Substitutions in an antibody Fv against an ankyrin repeat protein

The target is an ankyrin repeat domain-containing protein from Actinomycetaceae.

Target sequence, possibly a single domain: MRKTLPDDIKEILVSGDVEAVAEAVKNCEIGAYLRSEYGKPKLLHLLCSQELVEFLVARGEDINCRNERGQTPIHCRVKQRRPDLIPGLLAPWRRYQCPR

Starting Fv, with heavy chain (HC) and light chain (LC) each numbered sequentially: VH: EVKLHQSGAELVNPGASVKISCKAPGYSLKYALVEWVKQRPGHGLEWIGEIDMVLGTTNYNEKFKDKATFTADTSSNTAYMQLSSLTSDDSAVYYCAKGPFLYWGQGTTVTVSS VL: DIELTQSPSSMYASLGERVTITCKASQDVDNYLNWFQQKPGKSPKTLIYHASNLMDGVPSRFSGSGSGQDYSLIISSLEFEDMGIYYCLQFYSRPKTFGGGTKLELK

All structures and binding effects described here are computed predictions, not measurements.

The predicted verdict on LC F91Q is that binding is much worsened. In the starting design, LC Phe91 of CDR-L3 rests against Gly60 in a target loop. Glycine leaves its backbone exposed to a flat ring, and a flexible, polar glutamine is probably a poor replacement. The variant cannot be placed reliably on the target, so the starting design remains the incumbent.

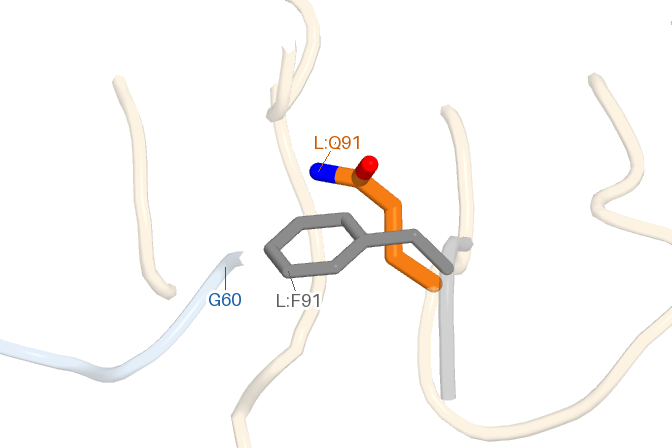
LC F91Q laid onto the earlier pose beside target Gly60, with the old side chain gray, the new one orange and the target blue. Here and below, any dashes link polar atoms that lie close in one sampled model; the text counts only contacts that most of the models share.

With LC D56G, modelled binding drops sharply. LC Asp56 in CDR-L2 has no consistent partner in the starting complex, and the variant has no dependable pose, so the contacts do not explain the loss. Glycine may loosen the loop. Aspartate stays.

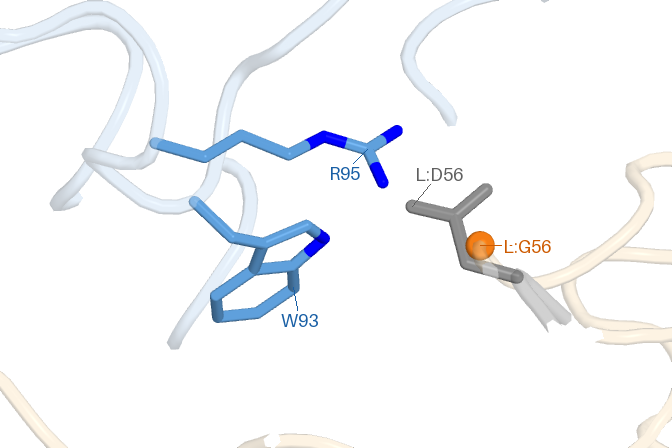
LC D56G with target Trp93 and Arg95.

Think of LC D56L as a large downgrade to predicted binding. Again the Fv finds no convincing placement. Since a bulky hydrophobe fails as glycine does, flexibility alone is an unlikely explanation. The common loss is the carboxylate, which may matter even without a steady contact, and the incumbent keeps it.

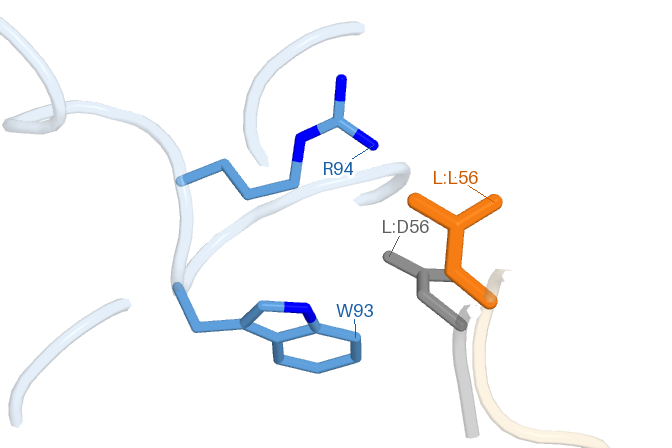
LC D56L with target Trp93 and Arg94.

Our calculations indicate that HC Y31R strongly disfavors complex formation. HC Tyr31 in CDR-H1 lies across the target's helical residues Val18, Glu51, Glu54 and Phe55. The glutamates might seem to invite arginine, but no trustworthy pose emerges. I infer that this patch needs the broad ring against its nonpolar surfaces more than a countercharge. Tyrosine is retained.

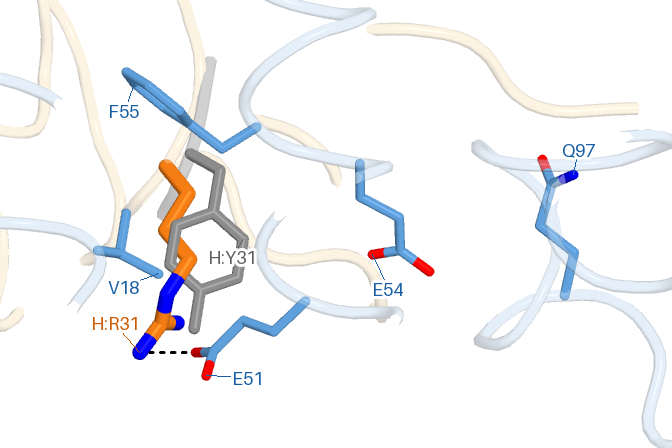
HC Y31R with target Val18, Glu51, Glu54, Phe55 and Gln97.

According to the structural model, HC P100V greatly decreases binding. HC Pro100 in CDR-H3 sits against target Gly60, whereas the valine variant's position is uncertain. Valine is similarly small and nonpolar but lacks the ring that restrains the backbone, so proline may be shaping the loop for this close approach. The substitution is dropped.

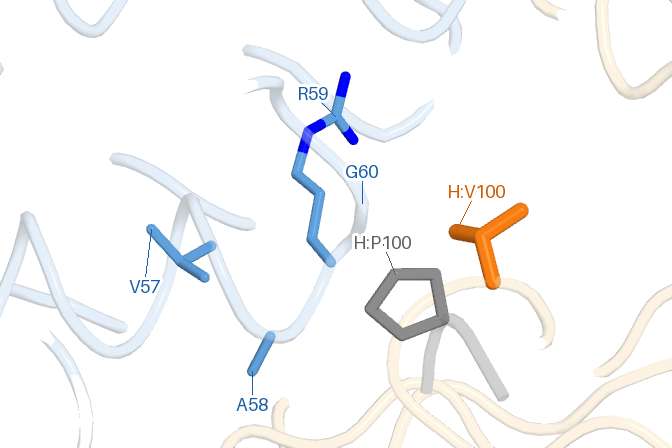
HC P100V with target Val57, Ala58, Arg59 and Gly60.

The predicted interface for HC V54R/LC F91H is far worse than the incumbent's. HC Val54 in CDR-H2 nestles among target Val18, Glu19, Ala22 and Phe55, while LC Phe91 covers target Gly60. Arginine may be too long for the first site and histidine too polar for the second. With no reliable pose, the pair is discarded without separating their effects.

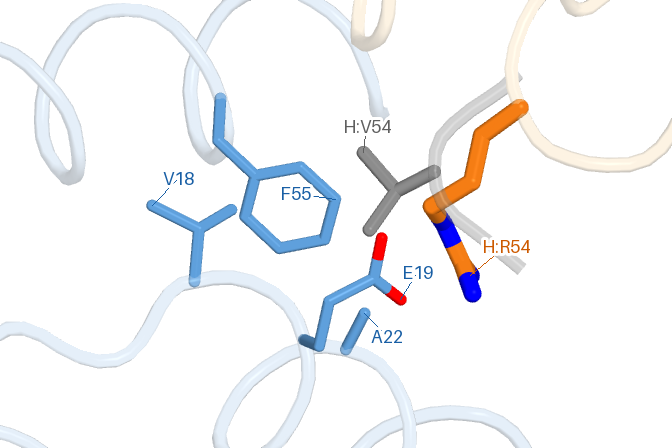
HC V54R with target Val18, Glu19, Ala22 and Phe55.

For HC V34I, the computed verdict is improved binding. Neither valine nor isoleucine at this CDR-H1 position makes steady contact with the target, but HC Pro100 now packs against target Ala58. The extra carbon plausibly adjusts packing within the Fv and shifts CDR-H3. This variant becomes the incumbent.

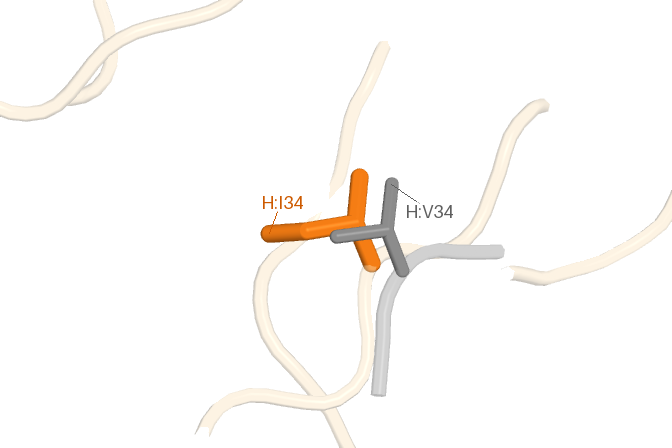
HC V34I, with no target residue near enough to draw.

On trying HC Y27H, binding drops in the model. In the incumbent, HC Tyr27 of CDR-H1 only grazes target Arg95 and Gln97, and histidine keeps just the glancing contact with Arg95. The smaller ring may cover this edge less well, though such faint contacts are thin evidence. Tyrosine stays.

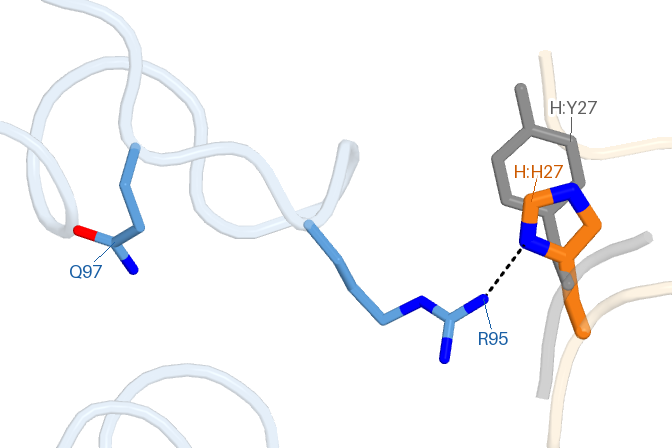
HC Y27H with target Arg95 and Gln97.

HC Y27S/V54T amounts to a major downgrade in expected binding. Serine removes the ring that brushes target Arg95 and Gln97. Threonine keeps valine's shape but brings a hydroxyl to the largely nonpolar site around target Val18, Ala22 and Phe55. Either could be costly, and there is no credible pose to distinguish them. Neither is carried forward.

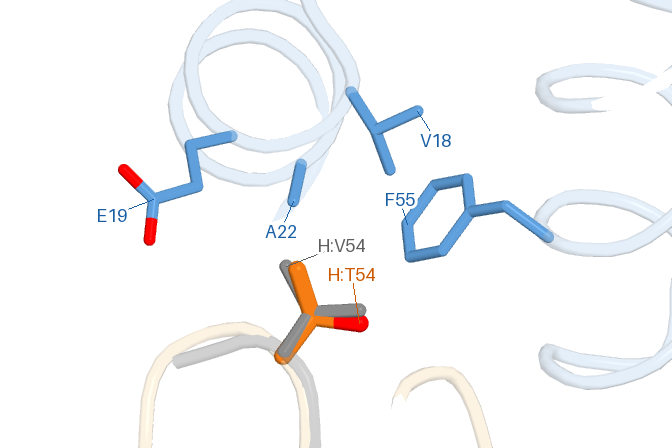
HC V54T with target Val18, Glu19, Ala22 and Phe55.

The calculations indicate that HC G99D disfavors the complex. HC Gly99 in CDR-H3 scarcely reaches target Ala58, and aspartate makes fuller contact with it. However, HC Pro100 loses its own packing against that alanine, and HC Leu102 comes away from target Trp93. The added side chain seems to displace its neighbors, and glycine is kept.

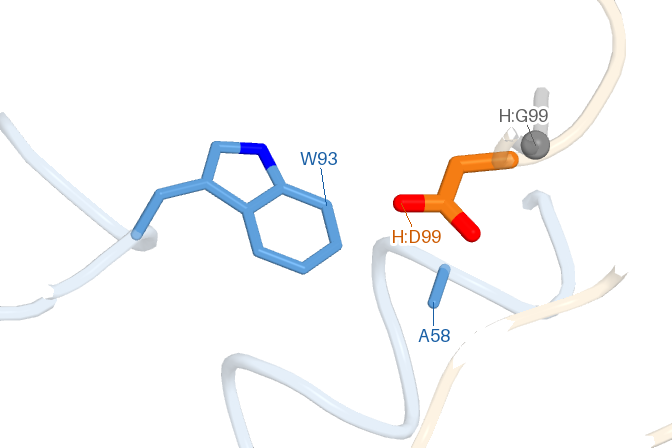
HC G99D with target Ala58 and Trp93.

In the structural model, HC S28Y/L55P decreases binding severely. HC Ser28 in CDR-H1 lightly touches target Glu54, and HC Leu55 in CDR-H2 leans on target Ala22. The variant has no well-defined placement. Tyrosine could crowd one loop or proline distort the other, but neither effect is isolated, and the incumbent stands.

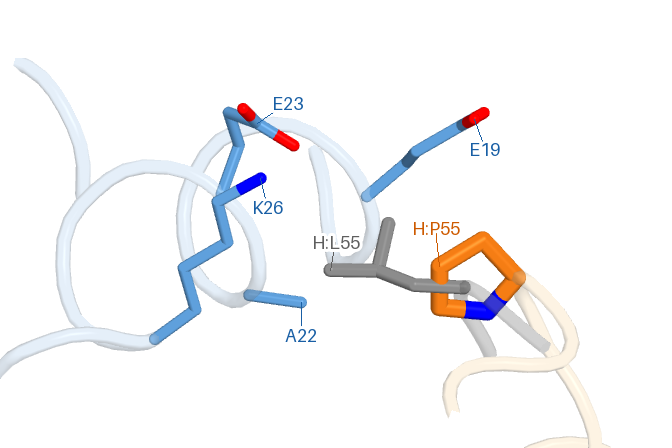
HC L55P laid onto the earlier pose, with target Glu19, Ala22, Glu23 and Lys26.

The interface with HC A32L is predicted to be much poorer than the incumbent's. HC Ala32 in CDR-H1 just reaches Ala58 on a target helix, and with leucine the complex cannot be modelled with confidence. A light contact need not mean spare room, and leucine probably overfills the space. Alanine remains.

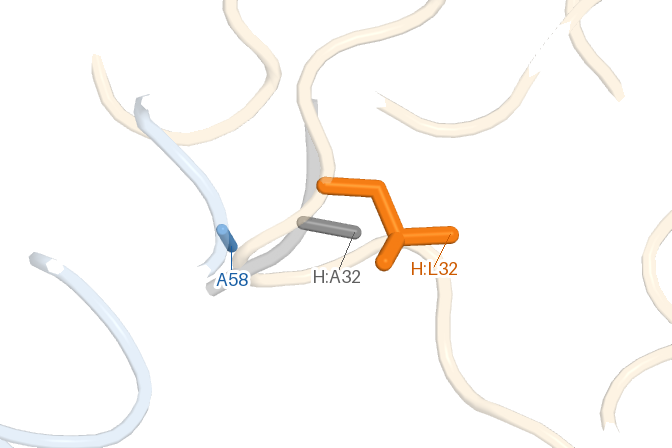
HC A32L with target Ala58.

The verdict on LC S93K is an improvement in predicted binding. LC Ser93 in CDR-L3 has no stable target contact, whereas lysine reaches Glu29 in a target loop and forms a salt bridge. Its length and positive charge appear well matched to this carboxylate. Elsewhere, HC Leu55 gains packing against target Glu19. LC S93K joins HC V34I in the incumbent.

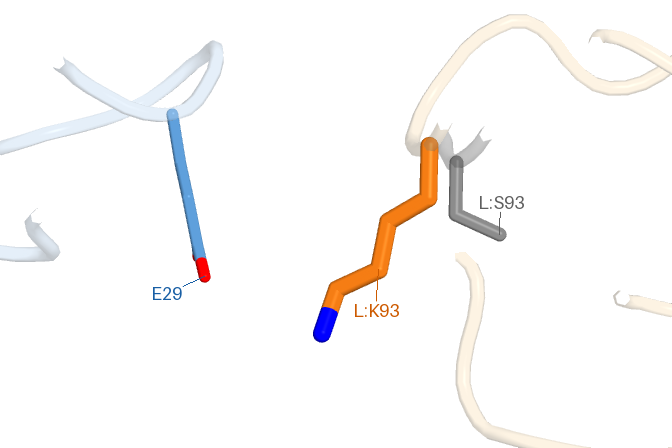
LC S93K with target Glu29.

With HC L33I/LC D56Y, binding falls steeply, per the model. In CDR-H1, HC Ile33 packs against target Ala58 and Arg59, which leucine only skims. LC Asp56, however, now packs and forms a salt bridge with target Arg94 in the incumbent, and tyrosine gives that up for contact with target Pro99. HC Tyr27 also shifts from target Tyr96 to Arg95. The lost carboxylate is my suspect, since every replacement of LC Asp56 fares badly, but the isoleucine is not tested alone. Both are dropped.

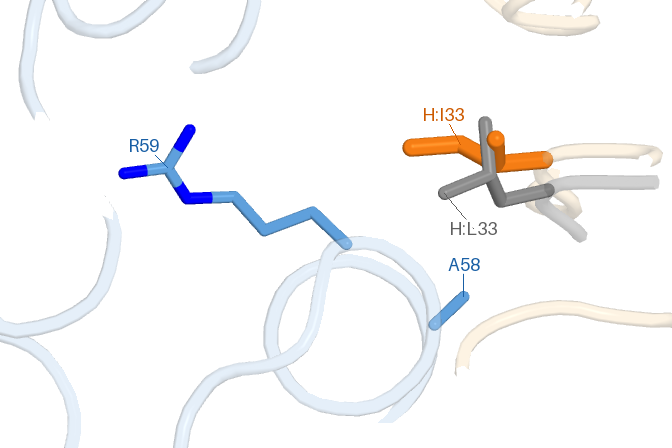
HC L33I with target Ala58 and Arg59.

Think of HC Y103F/LC Y49R as an upgrade to modelled binding. In CDR-H3, HC Phe103 packs against target Trp93 as tyrosine does, suggesting that the hydroxyl is dispensable. In the framework, LC Arg49 preserves its predecessor's contact with the same tryptophan and also reaches target Ile63. Arginine's long chain and flat, charged tip can suit an indole neighbor, but the credit belongs to the pair. Both enter the incumbent.

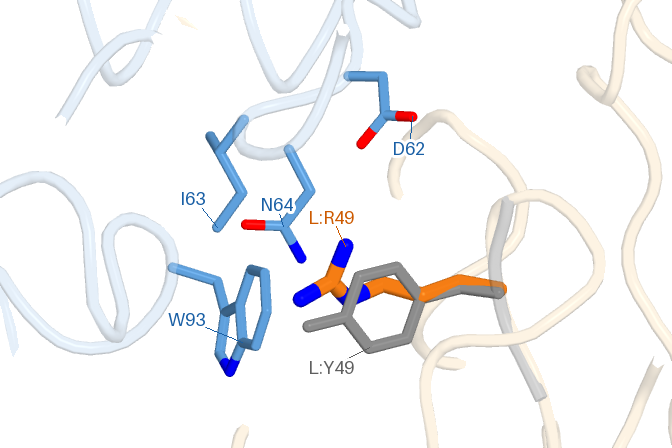
LC Y49R with target Asp62, Ile63, Asn64 and Trp93.

On this background, our calculations find HC Y27H roughly neutral toward complex formation. HC Tyr27 now rests on target Tyr96, while histidine merely brushes target Arg95 and Tyr96. The contacts do not explain why the earlier penalty disappears, although the effect evidently depends on context. The incumbent keeps tyrosine.

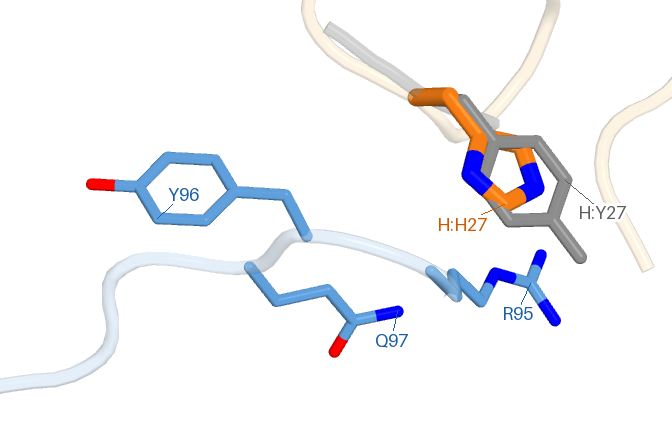
HC Y27H with target Arg95, Tyr96 and Gln97.

According to the model, HC L55H decreases binding. HC Leu55 spans Glu19 and Ala22, about a turn apart on a target helix, and histidine retains only the glutamate contact. An aliphatic side chain probably fits the alanine's methyl group better than a polar ring does, and leucine stays.

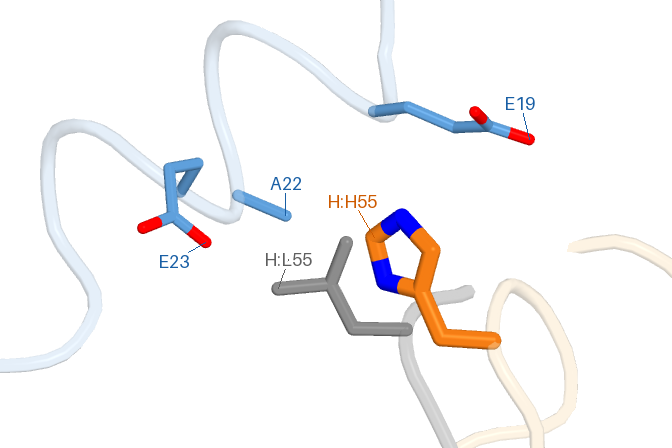
HC L55H with target Glu19, Ala22 and Glu23.

The best design overall carries HC V34I/Y103F and LC Y49R/S93K. It is predicted to bind far better than the starting Fv, and its interface is modelled with confidence.

Final sequence: VH: EVKLHQSGAELVNPGASVKISCKAPGYSLKYALIEWVKQRPGHGLEWIGEIDMVLGTTNYNEKFKDKATFTADTSSNTAYMQLSSLTSDDSAVYYCAKGPFLFWGQGTTVTVSS VL: DIELTQSPSSMYASLGERVTITCKASQDVDNYLNWFQQKPGKSPKTLIRHASNLMDGVPSRFSGSGSGQDYSLIISSLEFEDMGIYYCLQFYKRPKTFGGGTKLELK

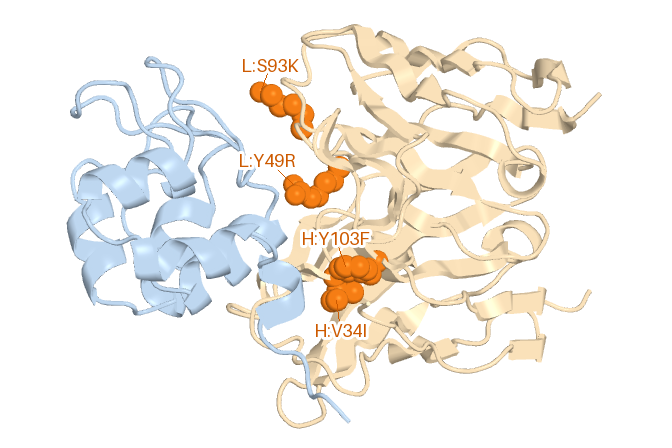
The whole final complex, with the target pale blue, the binder pale orange and side chains that differ from the start as orange spheres.

Against this target, the predictions favor aromatic and aliphatic cover for the helical face. HC Tyr31 lies over target Val18, Glu51, Glu54 and Phe55, with a compact HC Val54 alongside and HC Leu55 reaching target Glu19 and Ala22. Around target Ala58 and Gly60, they favor close nonpolar packing from HC Leu33, HC Pro100 and LC Phe91, with small residues at HC 32 and 99 and isoleucine in support at HC 34. Target Trp93 is met by the hydrophobic HC Leu102 and Phe103 together with LC Arg49.

The favored polar contacts come from the light chain. LC Asp56 pairs with target Arg94, and LC Lys93 with target Glu29, which also hydrogen bonds to LC Tyr92. LC His50 hydrogen bonds to the backbone of target Gly60, and LC Asn53 to target Asn64, although no variant tests these hydrogen-bonding residues. The predictions argue against removing the acid at LC 56, enlarging HC 32 or 99, replacing HC Pro100, or putting polar or charged side chains at HC 31, HC 55, LC 91 and probably HC 54, even where a nearby target glutamate makes a positive charge look attractive.